# Recognition of a MafI family immunity protein by a minibinder

A phenylalanine sits on a helix of the target, a MafI family immunity protein from an unclassified Streptomyces. With a nearby leucine, it offers a nonpolar patch in a site otherwise rich in carboxylates and histidines.

Target sequence: MTVRLWNQTCDHLDAARAQLTGLPDIDLSATMEFLEHNELGLAFDCLVDLGDDLDLPLSFWQHLDRAAREMRLYSDALHKPHLTAADFCRHQLSAASERE

Starting binder, 93 residues: NILKDEGFLAIIEELEDEDGEGTYFYVHVSLIKKEGVDVGVDVDFKKNPEIKDKVVDFIHKRLAKRAKDEEDLEILKKNKDKLLEKIKELSAQ

Predicted complex (target, then binder):
């Protein structure tokens, strides 16, 4: 039963990845290898890093947000000195929501 | 478990996953004097021992993207192989 929750994570990450396919100067090889090895957290990190430099649509960040929620990447810690990839994703999701 | 050189800090910890069925590694690397030049990843090196070099490559690329000068790039280059060796050492248990 718990295994099915993570099956949707890969679908979300792959949907986000697909939105980067064909863009110039985007190297998806690391993302693809991490997905192949079921390292979904690393694939998420790769996708956030790639999206950091791009002005991507809301749907990209929505897929990443859903993956982050399923993987429990969002932290309640108020004491962390640096933003994580998940924190950046949440920030970008809010920004993209206001633009669309 | 720490790999530290002038300006470079890597923290590598093996942690139990939330379900208690296994462990994963938390790897956090930073350029100590450069705000916002850091990366942290969670990875199951026991399940995926073959990806260690790819994880180090990702960390290097992310930090190099945020590096602010040539000194930063030299620090990252100097420590890339050291980081990989440290990960191999700590994950070989």
């Amino acid at each position: 039963m718990t295994v099915r929750l993570w099956n949707q994570t890969c679908d979300h990450l792959d949907a986000a990845r697909a939105q980067l396919t064909g863009l110039p100067d985007i190297d998806l090889s690391a993302t693809m290898e991490f997905l192949e090895h079921n390292e979904l957290g690393l694939a998420f990190d790769c996708l956030v890093d790639l999206g950091d430099d791009l002005d991507l649509p809301l749907s990209f960040w929505q897929h990443l947000d859903r993956a982050a929620r399923e993987m429990r990447l969002y932290s309640d810690a108020l004491h962390k000195p640096h933003l994580t990839a998940a924190d950046f994703c949440r920030h970008q999701l809010s920004a993209a929501s206001e633009r669309e | 478990n720490i790999l530290k050189d002038e300006g470079f800090l890597a923290i590598i910890e093996e942690l139990e996953d939330e379900d208690g069925e296994g462990t994963y590694f938390y790897v956090h690397v930073s350029l100590i004097k450069k705000e916002g030049v850091d990366v942290g990843v969670d990875v199951d090196f026991k399940k995926n021992p073959e990806i260690k070099d790819k994880v180090v490559d990702f960390i290097h690329k992310r930090l190099a993207k945020r590096a602010k000068d040539e000194e930063d790039l030299e620090i990252l280059k100097k420590n890339k192989d050291k980081l990989l060796e440290k990960i191999k050492e700590l994950s070989a248990q």

At the outset, the binder's first helix lies across target Phe34 and reaches target Asp49, while its fourth strand covers target Leu42. All structures and binding effects described here come from computation, and none has been measured in a laboratory. Each design is built on, and compared with, the best one so far, called the template.

## 1. V43K/N48S/V55W

The V43K/N48S/V55W variant is predicted to be a far weaker binder than the template. In the template, Val43 rests on target Leu42, Val55 on target Phe34, and loop residue Asn48 hydrogen-bonds to target His37 and Glu39. The variant has no reliable pose. A buried charge, a shortened polar group and an oversized ring are all plausible causes.

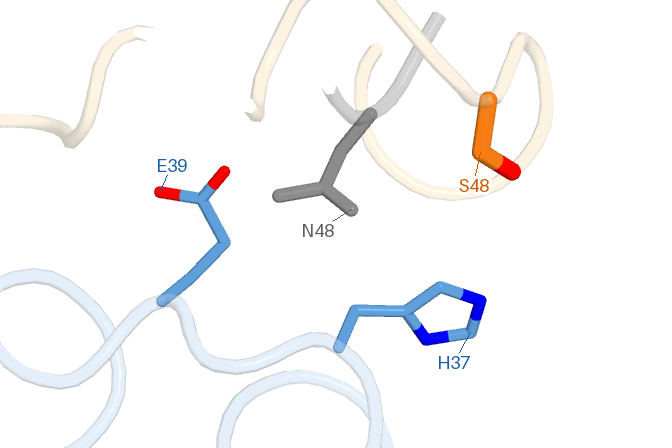
N48S beside target His37 and Glu39, with the old side chain gray, the new one orange and target residues blue. These views use one predicted model apiece and draw its polar contacts as dashes; the text follows the consensus of the predictions, so the two can differ.

## 2. R62Q

For the R62Q variant, the modeled interface binds better. On the first helix, a salt bridge to target Asp49 becomes a neutral hydrogen bond. Binder Lys65 loses target Asp53, but the backbone of binder Asp42 gains a hydrogen bond to target His82, and binder Arg66 meets target Thr84. The smaller amide may let its neighbors settle more favorably. This design becomes the template.

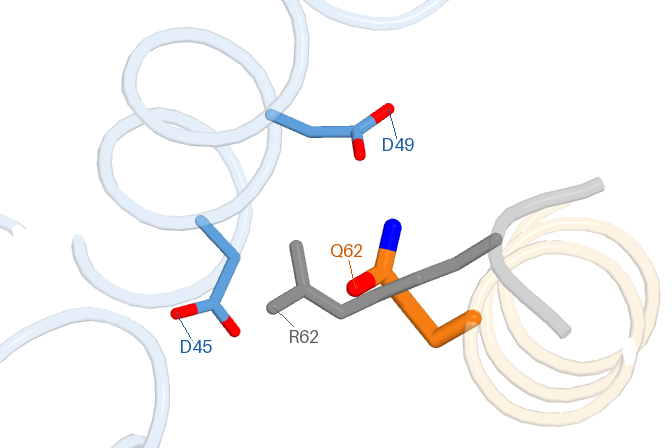
R62Q with target Asp45 and Asp49.

## 3. V43F/D44E/K54H

All told, the V43F/D44E/K54H variant is expected to bind far more weakly, and no dependable complex emerges. Phenylalanine may crowd the space beside target Leu42, while histidine probably cannot maintain lysine's salt bridge to target Glu33. Binder Asp44 holds target Glu39 through its backbone, making that replacement a less obvious suspect.

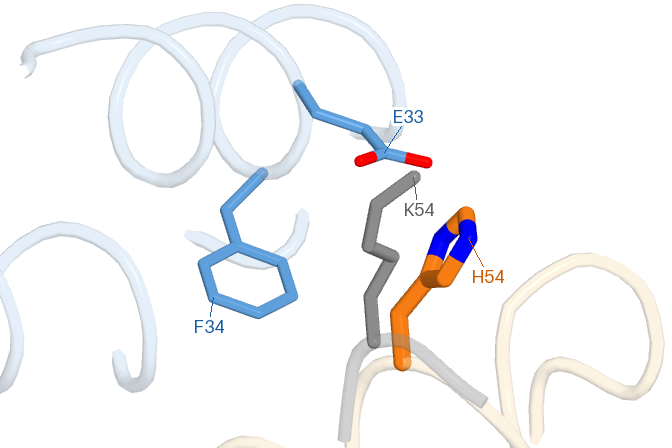
K54H with target Glu33 and Phe34.

## 4. K54L/V55T/Q62R

Variant K54L/V55T/Q62R shows essentially no change in predicted affinity. Binder Leu54 gives up the salt bridge but lies against target Ala30, Glu33 and Phe34, while Thr55 only grazes that ring. Binder Arg62 and Lys65 recover their pairings with target Asp49 and Asp53. Gains and losses may cancel, and the template stays.

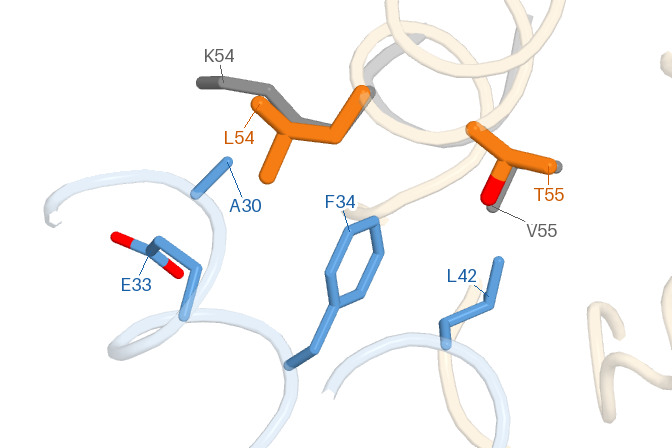
K54L/V55T with target Ala30, Glu33, Phe34 and Leu42.

## 5. L31Y/G40S/D44R

What is modeled here is L31Y/G40S/D44R, and it appears to impair binding. Two main-chain hydrogen bonds disappear, from binder position 40 to target His82 and from binder position 44 to target Glu39. The pose shifts, and binder Val41 leaves target Leu42 and His82. Binder position 31 makes no lasting contact in either form, so suspicion falls on the other two replacements.

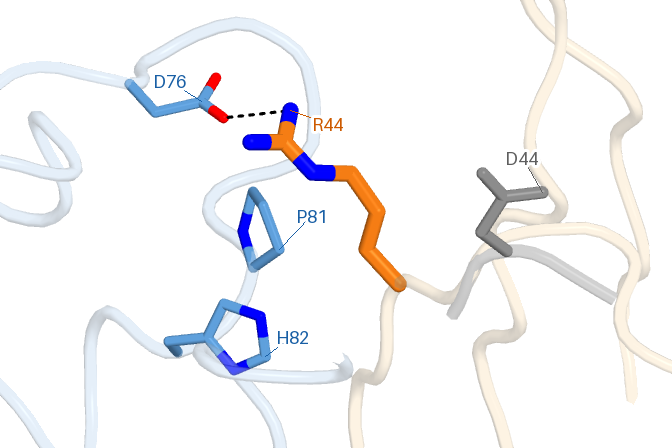
D44R with target Asp76, Pro81 and His82, the old binder superposed on the new pose.

## 6. L15A/Y26F/F58L

The L15A/Y26F/F58L variant is predicted to bind about as well as the template, which is kept. Binder strand positions 15 and 26 lose target His79, though Phe26 retains target Pro81. On the helix, Leu58 covers target Asp45 and Cys46 as phenylalanine does, suggesting that this contact needs no aromatic ring.

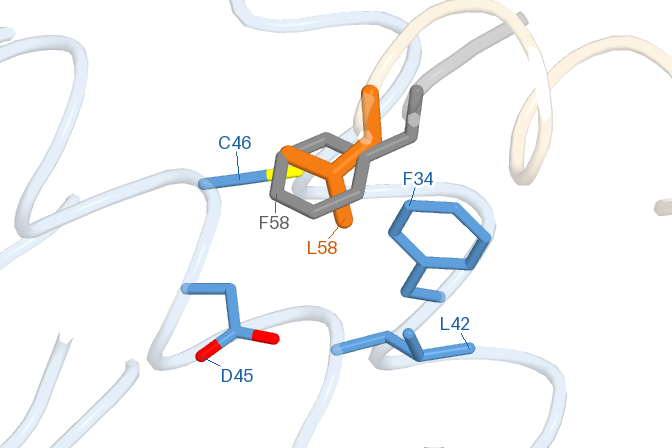
F58L with target Phe34, Leu42, Asp45 and Cys46.

## 7. V43R/Q62N/R66Y

For V43R/Q62N/R66Y, computed binding is far worse, with no credible pose. Arginine brings charge to the nonpolar contact with target Leu42, asparagine may fall short of target Asp49, and tyrosine puts a rigid ring where a flexible chain meets target Thr84. Their effects cannot be separated.

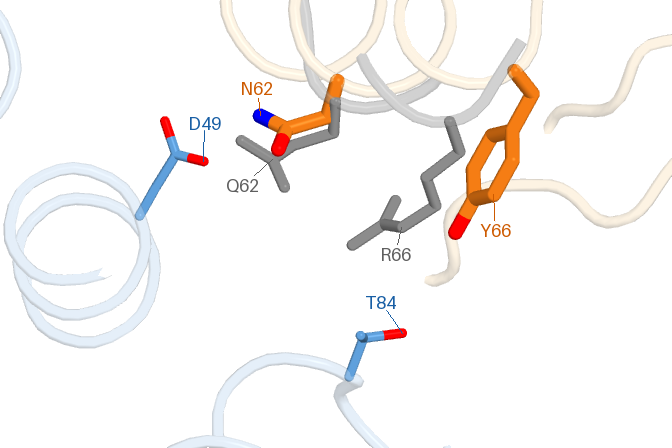
Q62N/R66Y with target Asp49 and Thr84.

## 8. Y26L/V43A/K54W

Overall, Y26L/V43A/K54W is predicted to bind far more weakly, and its placement is uncertain. The binder loses a ring against target His79 and Pro81, and a charge opposite target Glu33. Alanine may also be too small to cover target Leu42.

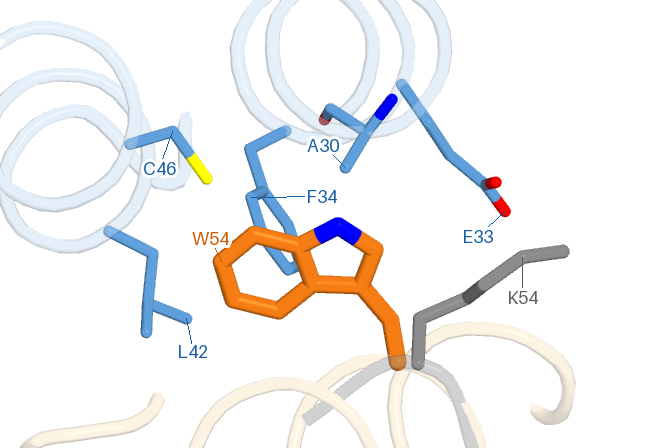
K54W superposed on the earlier pose, with target Ala30, Glu33, Phe34, Leu42 and Cys46.

## 9. K65N

Variant K65N brings a loss in predicted affinity. From the first helix, Lys65 forms salt bridges to both target Asp49 and Asp52, whereas asparagine scarcely reaches Asp49. This lone replacement suggests that the acidic patch rewards a long, positive side chain.

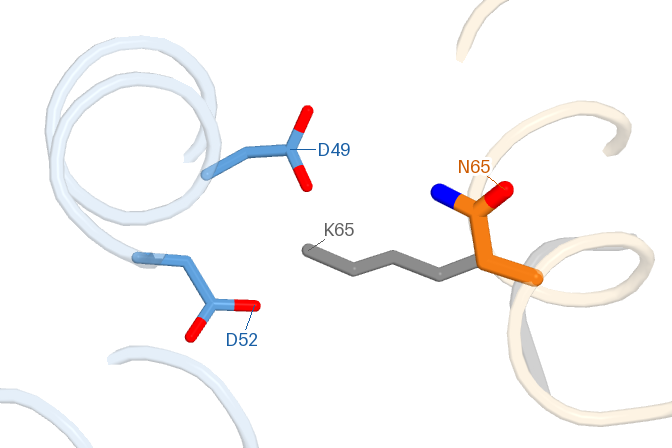
K65N with target Asp49 and Asp52.

## 10. K4I/D38E/K54R

In the model, K4I/D38E/K54R appears to enhance binding. Binder Arg54 keeps the salt bridge to target Glu33 and the contact with Phe34, and extends to target Ala30. Binder Ile4 has no stable partner, and Glu38, like the aspartate it replaces, only brushes target Thr84. Arginine's reach is the likeliest explanation, though it is not isolated here. All three replacements enter the template.

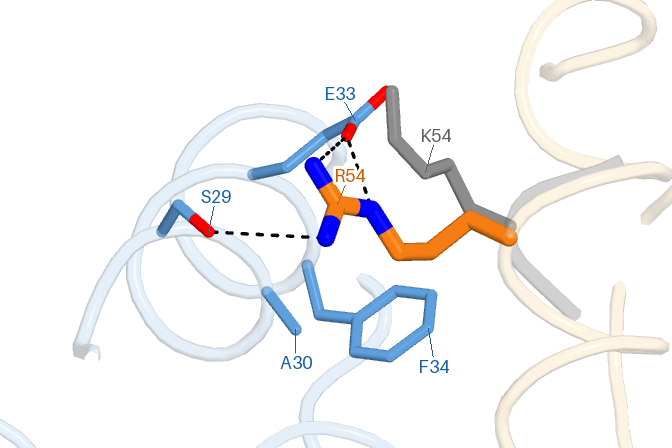
K54R with target Ser29, Ala30, Glu33 and Phe34.

## 11. L15A/R54Y/K65R

The L15A/R54Y/K65R variant is computed to be a far weaker binder and lacks a trustworthy pose. Tyrosine cannot form a salt bridge with target Glu33, and alanine removes the bulk that meets target His79. Arg65 preserves charge but alters shape. Designs 4 and 6 tolerate similar losses, so the combination may be responsible.

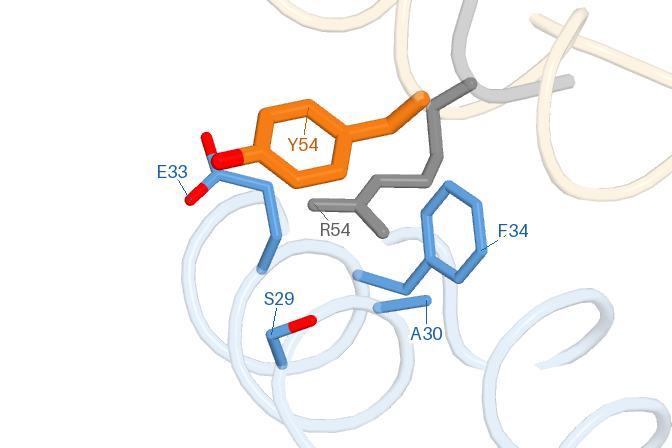
R54Y with target Ser29, Ala30, Glu33 and Phe34.

## 12. L15M/K47N/R54K

For L15M/K47N/R54K, the predicted interface binds worse. Binder Lys54 still touches target Glu33 and Phe34, but here lacks both the salt bridge and the Ala30 contact. Met15 loses target His79, and Asn47 gives up a faint loop contact. The fourth strand also loses its hydrogen bonds to target His82, so the damage seems to spread beyond the replaced residues.

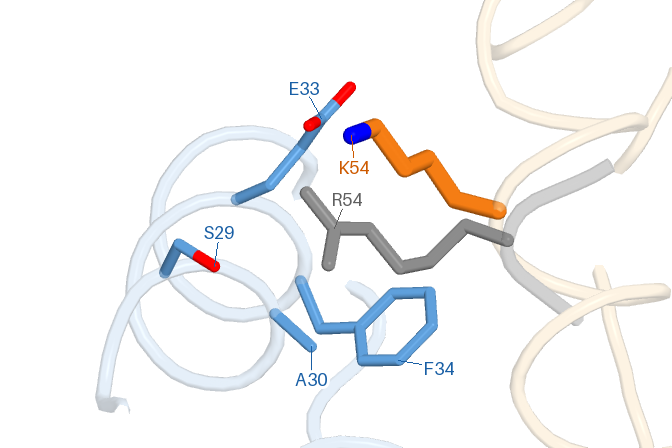
R54K with target Ser29, Ala30, Glu33 and Phe34.

## 13. E38R/D44S/R54D

Taken together, E38R/D44S/R54D is expected to bind far more weakly, and no convincing complex forms. Aspartate at binder position 54 would face target Glu33 with a like charge, a likely source of repulsion. The charge reversal near target Thr84 and the altered loop beside target Glu39 may contribute.

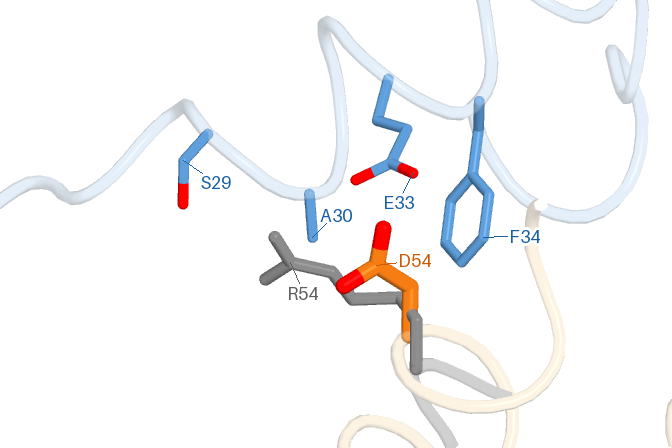
R54D with target Ser29, Ala30, Glu33 and Phe34.

## 14. E18H/E38N/D42P

Variant E18H/E38N/D42P shows a large loss in computed affinity and cannot be placed reliably. In the template, binder Asp42 engages target His79 and Pro81 and bonds to His82 through its backbone. Proline lacks an amide hydrogen and may distort this strand. His18 also removes the charge that pairs with target Arg72, while binder position 38 has little contact to lose.

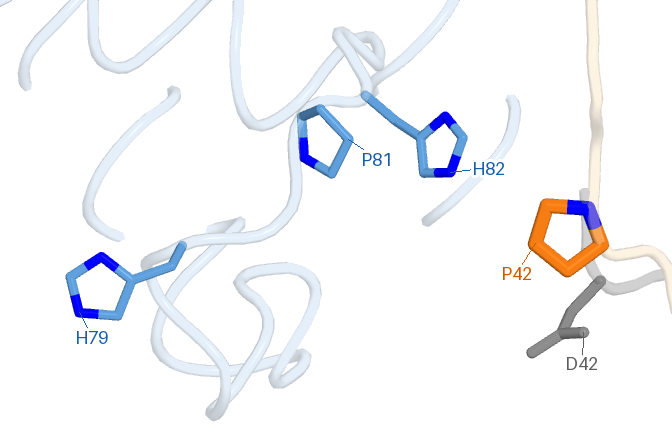
D42P with target His79, Pro81 and His82.

## 15. L15K/H28R/D69E

As modeled, L15K/H28R/D69E appears to improve binding. Contact with target His79 passes from binder position 15 to Arg28 on the third strand, and binder Glu38 gains a hydrogen bond to the same histidine. This arrangement may outweigh the lost salt bridge between binder Glu18 and target Arg72. Binder Glu69 has no regular contact. All three replacements are carried forward.

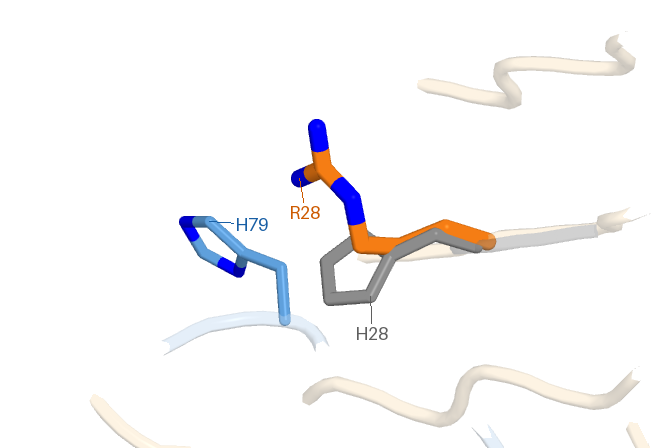
H28R with target His79.

## 16. G40S/K46R/K52I

The G40S/K46R/K52I variant is predicted to be a far weaker binder than the template. Binder Ser40 loses glycine's main-chain bond to target His82 and only skims Pro81, while binder Tyr26, Arg28 and Glu38 all release target His79. The other two replaced positions have no lasting contacts, so disengagement from this target loop probably explains the result.

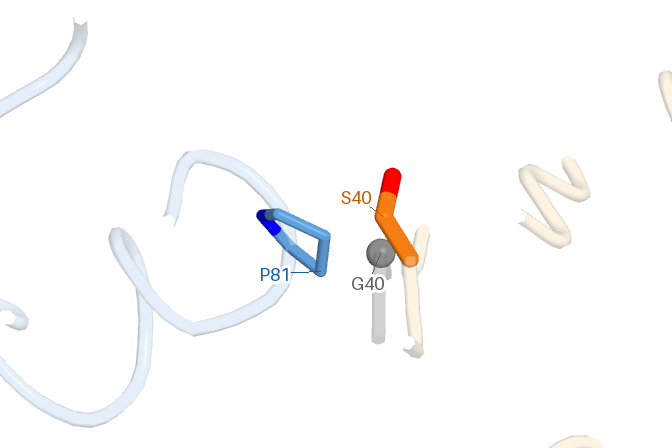
G40S with target Pro81.

## 17. G40S/D81E/E85N

For G40S/D81E/E85N, the modeled interface binds worse. Binder Ser40 again loses target His82, and binder Tyr26 and Arg28 leave the same loop. New contacts from binder Glu38 to target His82 may partly compensate. The two replacements on the second helix make no persistent contact.

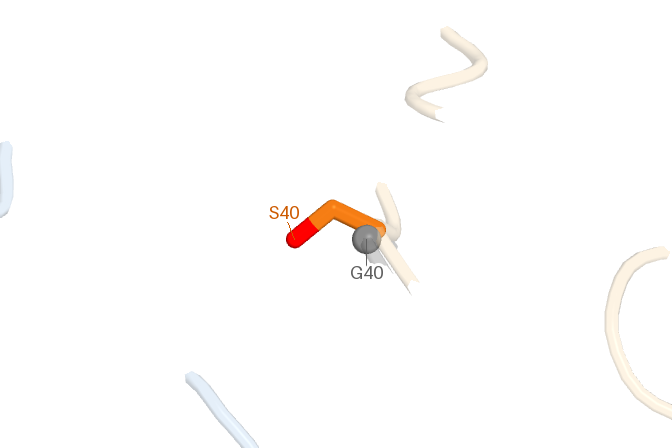
G40S, with no target residue near enough to draw.

## 18. D42L/I51E/Q62K

All told, D42L/I51E/Q62K is predicted to bind far more weakly, with no well-defined pose. Binder Ile51 nestles among target Glu33, His37 and Glu39, where another carboxylate would probably be repelled. The other replacements alter the strand residue against target Pro81 and remove the amide bonded to target Asp49, so the cause may be shared.

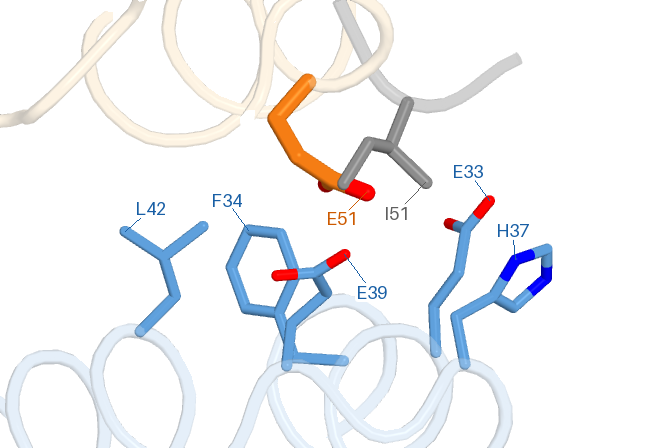
I51E with target Glu33, Phe34, His37, Glu39 and Leu42.

## 19. E35P/G40S/L90I

Variant E35P/G40S/L90I gives a gain in predicted affinity and becomes the template. Here binder Ser40 keeps the main-chain bond to target His82, so serine is compatible with that pairing in some settings. Neither Pro35 in a binder loop nor Ile90 on the second helix steadily touches the target. Proline might stiffen the approach to the fourth strand, but the contacts do not explain the gain.

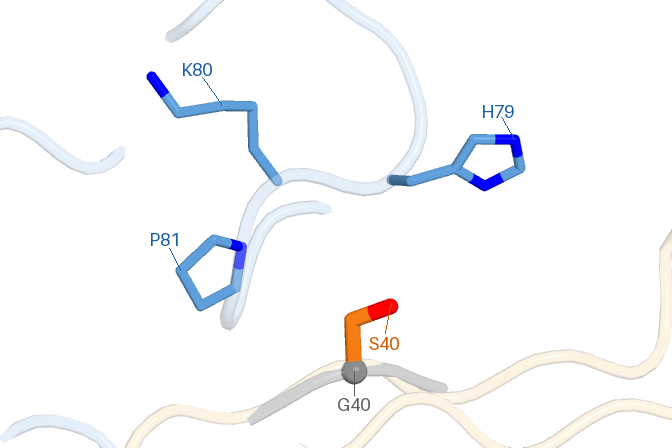
G40S with target His79, Lys80 and Pro81.

## What the target asks of a binder

Design 19 is the best overall, with a confidently modeled interface and far better predicted binding than the start. It carries K4I/L15K/H28R/E35P/D38E/G40S/K54R/R62Q/D69E/L90I.

Final sequence: NILIDEGFLAIIEEKEDEDGEGTYFYVRVSLIKKPGVEVSVDVDFKKNPEIKDRVVDFIHKQLAKRAKEEEDLEILKKNKDKLLEKIKEISAQ

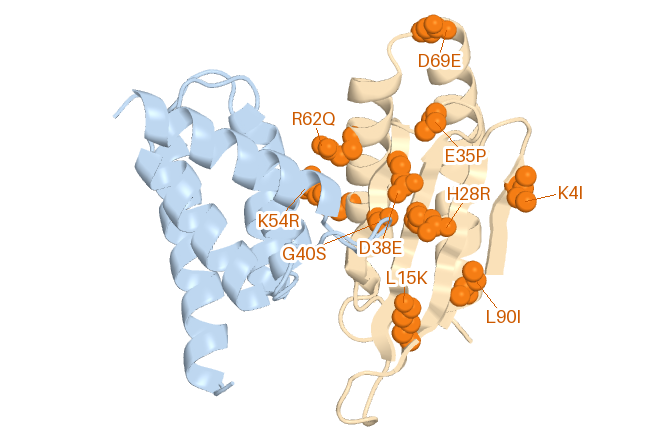
The final complex, with the target pale blue, the binder pale orange and side chains that differ from the start as orange spheres.

The predictions favor a compact nonpolar center, with binder Val41 and Val43 on target Leu42, Val55 on target Phe34, and Ile51 against target His37 and Glu39. Binder position 58 seems to accept leucine as well as phenylalanine. Around this center they favor long, positive side chains, Arg54 for target Glu33 and Lys65 for target Asp49 and Asp52, with neutral glutamine preferred to arginine at binder position 62.

At the target's loops, the predictions favor hydrogen bonds. The binder backbone holds target His82 from positions 40 and 42, and target Glu39 from position 44. Binder Asn48 and Glu50 bond to target His37, while binder Tyr26, Arg28 and Glu38 gather around target His79.

They disfavor acids at binder positions 51 and 54, a short neutral residue at 65, proline at 42, and charge or a marked size change at 43, although only the effect at 65 is seen in isolation. Serine at 40 fares well only where the backbone bond to target His82 survives.